The starting design is a 122-residue nanobody, numbered sequentially along its chain, modeled against an ABM domain-containing protein from Nostoc sp. Every structure and binding effect described here is computed, not measured.

Target: MAVTLIAVFEVPWEVVDRFLAEWNEDKDFMIRQPGFIDGTLYRSAQTDAHFRFVNVARWEREDDWRDALRAGYEERRERGIDRMADWQARGITVTATVYDPALQY

Starting nanobody: QVQLQESGGGLVQAGGSLRLSCAKSGRGYDVRAFGWFRQAPGKEREFVAAIIWSDGSTNYADSVKGRFTILRDKGMNTAYLQMNSLEPEDTAVYYCAARAKPPGGSRYTEFWGQGTQVTVSS

Predicted structure:
Amino acid sequence: MAVTLIAVFEVPWEVVDRFLAEWNEDKDFMIRQPGFIDGTLYRSAQTDAHFRFVNVARWEREDDWRDALRAGYEERRERGIDRMADWQARGITVTATVYDPALQY
Amino acid sequence: QVQLQESGGGLVQAGGSLRLSCAKSGRGYDVRAFGWFRQAPGKEREFVAAIIWSDGSTNYADSVKGRFTILRDKGMNTAYLQMNSLEPEDTAVYYCAARAKPPGGSRYTEFWGQGTQVTVSS
């Protein structure tokens, strides 16, 4: 059964364009990985929302997502990139969790 | 304490230009960024532009890209918003904001100016 990944991002207003460029680069790697189905990055319509962006994506299995994350981390590390450290230094936070449907409507 | 003072607003014809200034007072703050926001009557305040104080990198709302430019003068502790090709839809109160940390502090907080009116007539 496919699983839903939801990631919520705090992104300070001064680094939005940089965040989007970096996120988009990392997404291009992830969409090529086994088990990826589809996804959308949402931007808050509210100017004062605590989470400026939310990613909602579907994967065939949770393990596919976990493997893709590991592969992405290694690929960036080979290029000398520590995305999470760079984002943390700029005040960007992310929390990602995998969900199954509880109720549909 | 940090105070931000906007200036340069006013009335301008469509297609015209204005430059807004935002001067920061207060000593010893570690400034991370300046930004400009605007609020039109009956609308929520929206982001316009931001500049990272250390390296000068910028970002802009889609509605102003190519028309507005944010600039900094670190020596004067001043950020500017150059607004070109103004449209009536740009009419708003423009607010300066800064993200800064006090000396010895551990947190960046936001500071806001009082706002300056920009009116673009057709």

The nanobody meets the target with both its CDRs and its framework. Binder F37, F47, A33, A50 and A97 surround target W13, to which binder E110 hydrogen-bonds. Target E14 lies against binder A33, A50 and I52 and forms a salt bridge with binder R99. In CDR2, D55 pairs with target R18, and N59 hydrogen-bonds to the backbone of target E14.

## Candidate 1: CDR2 and CDR3

What is modeled first is S57D+N59S+P103R, and it appears to enhance binding. In CDR2, D57 forms a salt bridge with target R18, where serine had no steady contact. S59 keeps asparagine's hydrogen bond to the target E14 backbone and also reaches that of D17. In CDR3, R103 makes no lasting contact. The CDR2 pair is the likelier source of the gain, though no mutation is tested alone. This candidate becomes the incumbent.

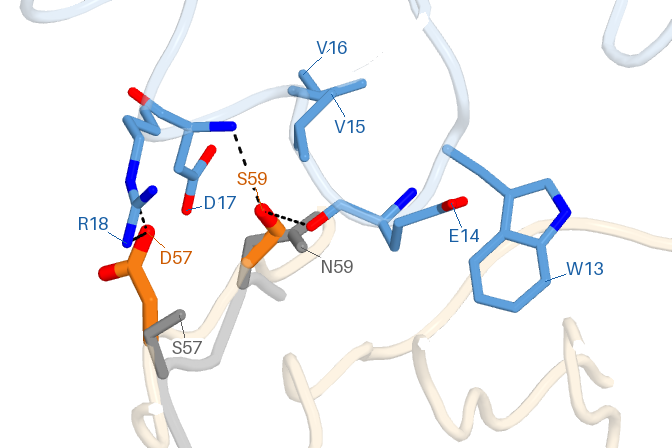
N59S and S57D beside target residues W13 to R18, with old side chains gray, new ones orange and the target blue. Dashes in these pictures mark polar contacts in a single prediction; the text counts only contacts that most of the models share.

## Candidate 2: small residues at the interface

The thing to know about A33R+A97T is that it is predicted to weaken the interaction greatly. In the incumbent, A33 of CDR1 rests against target E14 and A97 of CDR3 against target W13. The variant cannot be placed reliably. Arginine would complement E14 in charge, but either larger side chain may simply lack room.

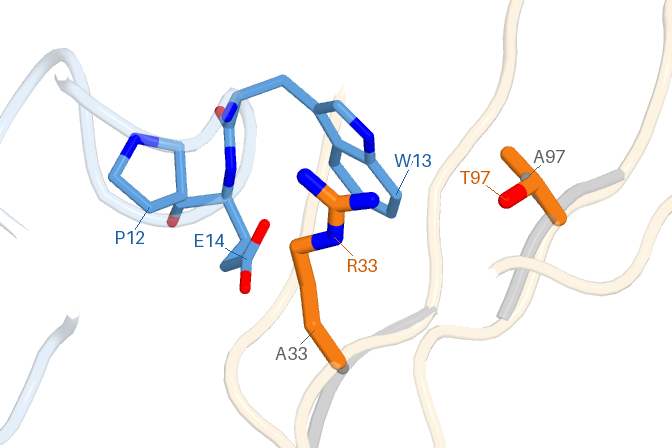
A33R and A97T near target P12, W13 and E14, with the variant laid onto the earlier pose.

## Candidate 3: asparagines

In complex with the target, R32N+S59N is computed to be affinity-reducing. In CDR1, N32 trades arginine's salt bridge with target E14 for a hydrogen bond. N59 still touches target D17 but lacks serine's hydrogen bonds to the target backbone. Either loss could account for the decline.

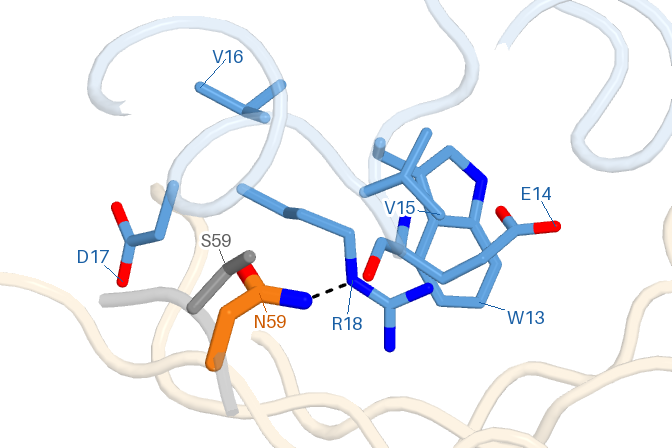
S59N beside target residues W13 to R18.

## Candidate 4: two arginines

In the R32Y+R99I variant, predicted recognition is far poorer than in the incumbent. Both arginines formed salt bridges with target E14, and R99 also lay against target W13. No dependable binding mode emerges, plausibly because neither replacement can balance the glutamate's charge.

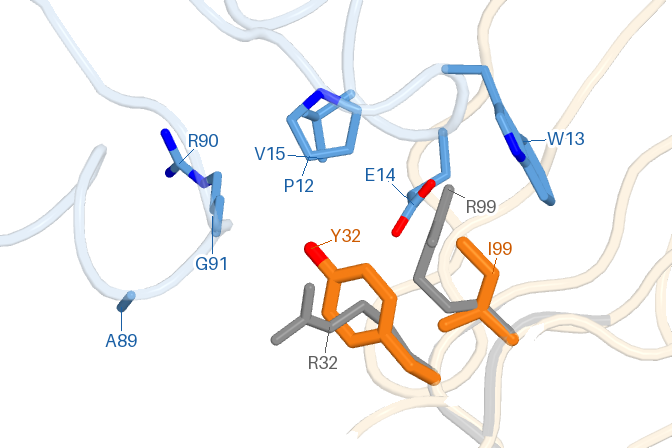
R32Y and R99I near target W13, E14 and R90, with the variant laid onto the earlier pose.

## Candidate 5: the CDR2 aspartates

Modeled next is D55S+D57S, which appears to impair binding. Both aspartates paired with target R18, whereas the short, neutral serines hold no steady contact. Binder Y60 also loses its backbone hydrogen bond to target D17. Negative charge seems to help secure CDR2 here.

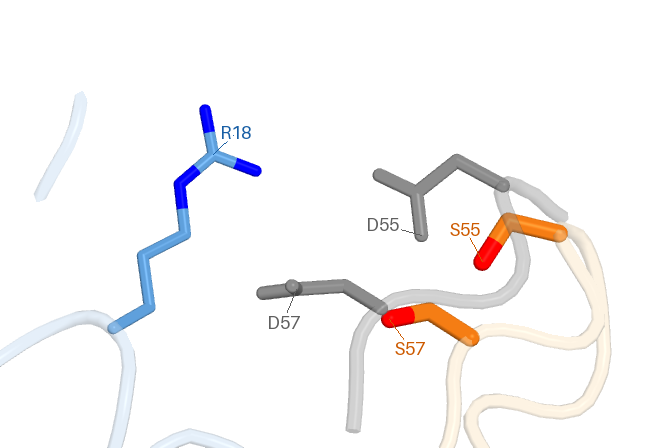
D55S and D57S near target R18.

## Candidate 6: a CDR3 proline

P102R is predicted to leave the interaction essentially alone. Neither residue steadily touches the target, so the added charge has no evident partner. The incumbent stands.

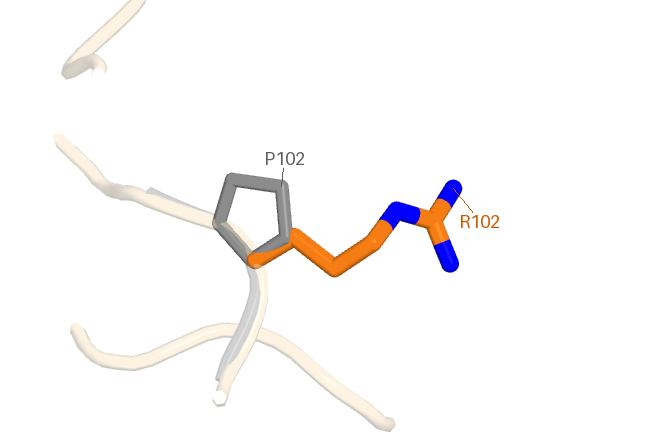
P102R, with no target residue close enough to be drawn.

## Candidate 7: position 59

For the complex, S59L is computed to be strongly affinity-reducing. Serine hydrogen-bonded to the backbone of target E14 and D17, and the leucine variant finds no convincing placement. This single mutation suggests that a bulky, nonpolar side chain is ill suited to the target's exposed peptide groups.

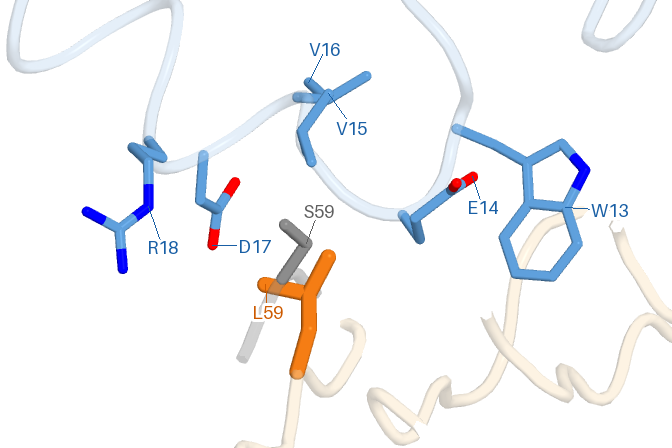
S59L beside target residues W13 to R18.

## Candidate 8: three polar contacts

With D57N+S59P+R99K, expected recognition falls far below the incumbent's. N57 lacks the charge that paired with target R18, and P59 lacks the hydroxyl that suited the target backbone. K99 preserves the charge opposite target E14 but gives up arginine's broad guanidinium group. The resulting pose is too uncertain to tell which matters most.

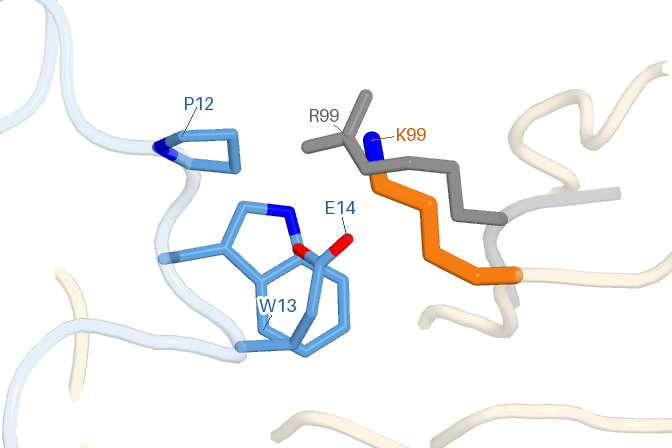
R99K near target P12, W13 and E14.

## Candidate 9: around target E14

The model of A33D+I52Q indicates severely impaired binding. Binder A33 and I52 both bordered target E14, and the variant has no trustworthy pose. Aspartate may repel the glutamate, while the longer glutamine may crowd it.

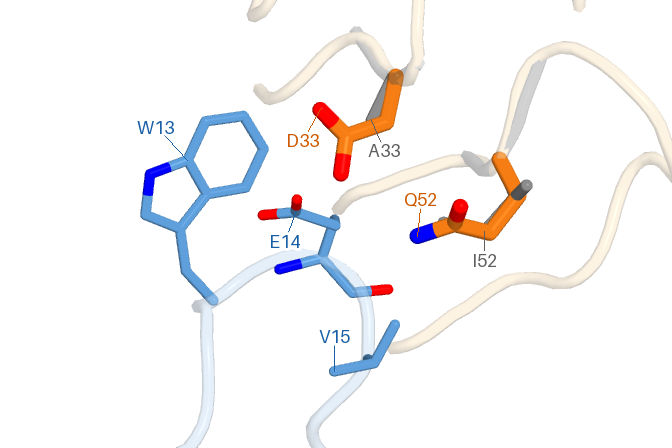
A33D and I52Q near target W13, E14 and V15, with the variant laid onto the earlier pose.

## Candidate 10: position 52

I52A is predicted to strengthen the interaction. Alanine still touches target E14. Binder S59 gains a hydrogen bond to the target V16 backbone, D55 now pairs with target R90, and F37 reaches target T47, although R32 lets go of E14. Removing bulk probably lets CDR2 settle more favorably. The mutation joins the incumbent.

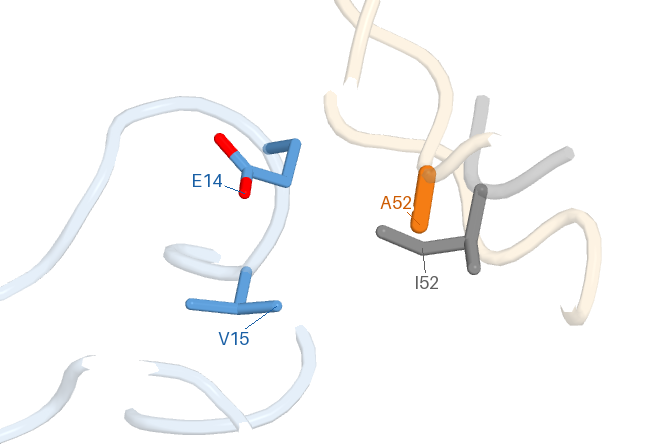
I52A beside target E14 and V15.

## Candidate 11: acid length and charge

D55E+D57N+A98V is computed to reduce affinity sharply. E55 preserves the salt bridge with target R90, but N57 loses the one with R18 and only grazes that residue. In CDR3, V98 stays as marginal to target W13 as alanine was. The missing charge at 57 is the likeliest cause, though it is not isolated.

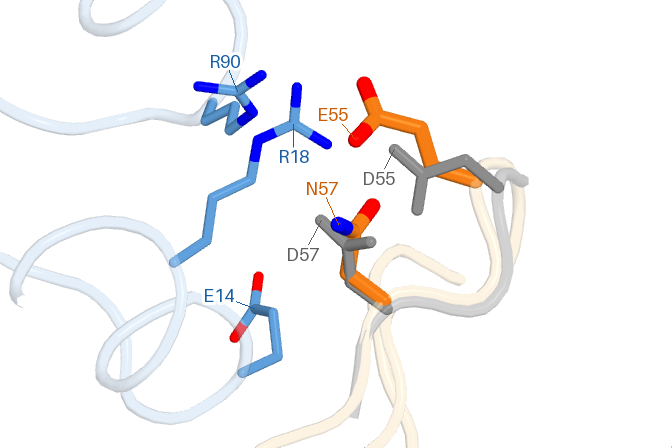
D55E and D57N near target E14, R18 and R90.

## Candidate 12: three acidic positions

In the D55E+D57A+E110L variant, modeled recognition is much poorer. This time E55 fails to hold target R90, and A57 cannot pair with R18. In CDR3, L110 loses glutamate's hydrogen bond and close contact with target W13. A new hydrogen bond from binder R32 to the target R90 backbone evidently does not compensate.

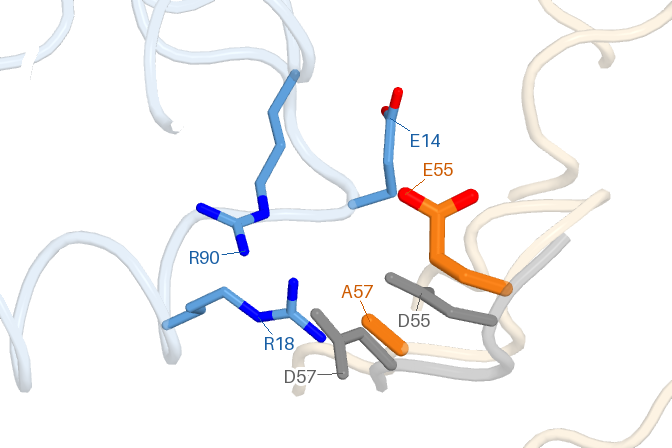
D55E and D57A near target E14, R18 and R90.

## Candidate 13: position 102 again

P102R, now modeled with A52 present, appears to leave binding about the same. The position again has no stable contact, and binder F37 slips from target T47 at no clear cost. Proline is kept.

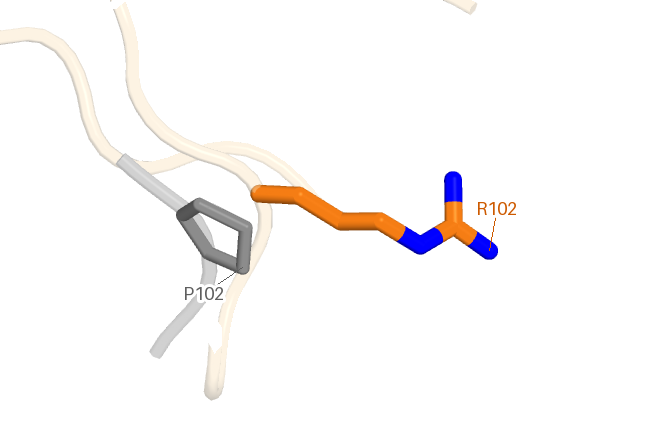
P102R, with no target residue within drawing range.

## Candidate 14: aromatic side chains

W53V+T109Y is predicted to strengthen the interaction. Position 53 in CDR2 has no steady contact before or after. In CDR3, Y109 lies against target W13 and hydrogen-bonds to E14, where threonine held neither. Its ring and hydroxyl suit this aromatic and acidic pair.

The pose shifts: binder S59 gains a hydrogen bond to the target W13 backbone and framework D62 pairs with target R43, while binder A97, R99 and E110 lose contacts with W13. Tyrosine is the more obvious contributor, but V53 may assist the shift. Both enter the incumbent.

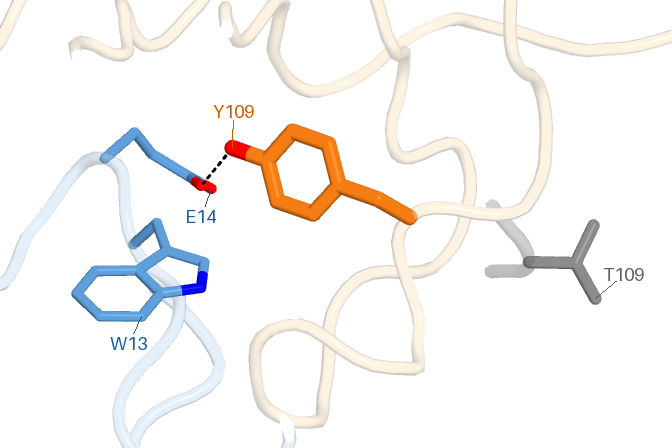
T109Y beside target W13 and E14, with the old binder laid onto the new pose.

## Candidate 15: tyrosines in CDR2

D57Y+S59Y+G105S is computed to lower affinity steeply. Y57 touches target R18 and hydrogen-bonds to D17, but forfeits salt bridges with R18 and R90. Y59 rests against target V16 and D17 without serine's backbone hydrogen bonds. S105 in CDR3, like glycine, has no steady contact. Binder D55 and D62 also lose their salt bridges, suggesting that the rings disturb the wider polar network.

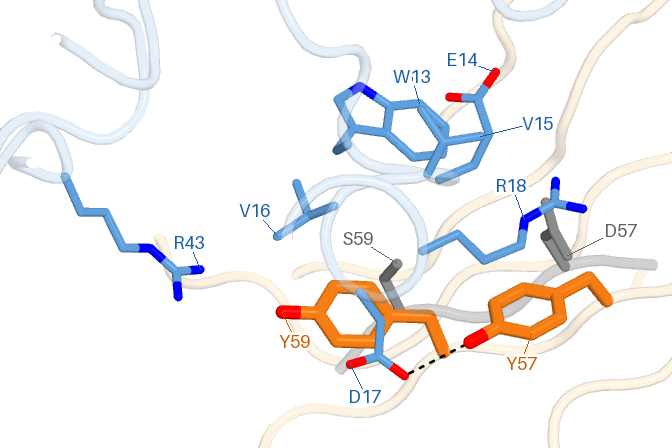
S59Y and D57Y near target residues W13 to R18 and R43.

## Candidate 16: positions 58, 59 and 108

With T58H+S59G+Y108W, predicted recognition is far below the incumbent's. The pose moves, and H58 hydrogen-bonds to target E14 and D17, which threonine only brushed. G59, however, loses serine's backbone hydrogen bonds, and W108 in CDR3 drops tyrosine's faint contact with target E10 and H50. Since glycine adds no bulk, the result hints that position 59 needs a hydroxyl as well as small size.

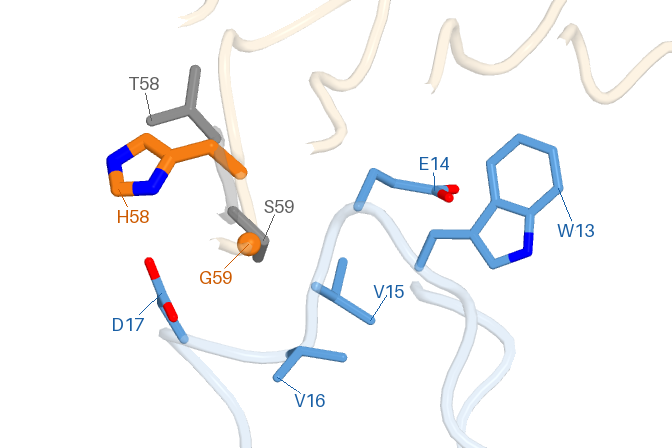
S59G and T58H beside target residues W13 to D17.

## What the target asks of a binder

The best design is candidate 14, carrying I52A+W53V+S57D+N59S+P103R+T109Y. It is predicted to bind far better than the starting design, with moderate confidence in the modeled interface.

Final nanobody: QVQLQESGGGLVQAGGSLRLSCAKSGRGYDVRAFGWFRQAPGKEREFVAAIAVSDGDTSYADSVKGRFTILRDKGMNTAYLQMNSLEPEDTAVYYCAARAKPRGGSRYYEFWGQGTQVTVSS

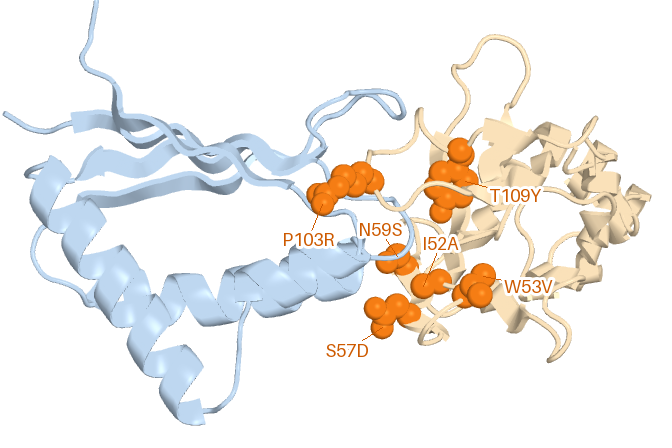
The final complex, with the target pale blue, the binder pale orange and side chains that differ from the start as orange spheres.

The predictions favor a binder built around target W13 and E14. Binder F37, F47, A50 and Y109 give the tryptophan nonpolar and aromatic neighbors. R99 and Y109 offer the glutamate a positive charge and a hydrogen bond, with small residues at 33, 50 and 52 alongside.

In CDR2, they favor serine at 59 against the target backbone from W13 to D17, and aspartates at 55 and 57 facing target R18 and R90. Framework D62 and K65 add charge pairs with target R43 and D17, and R107 engages target H50, though these binder positions are untested.

The models argue against replacing S59, neutralizing D57 or R99, and placing large or charged residues at 33. Except at 59, those cautions rest on combined mutations. Arginine at 102, away from the interface, brings no predicted benefit.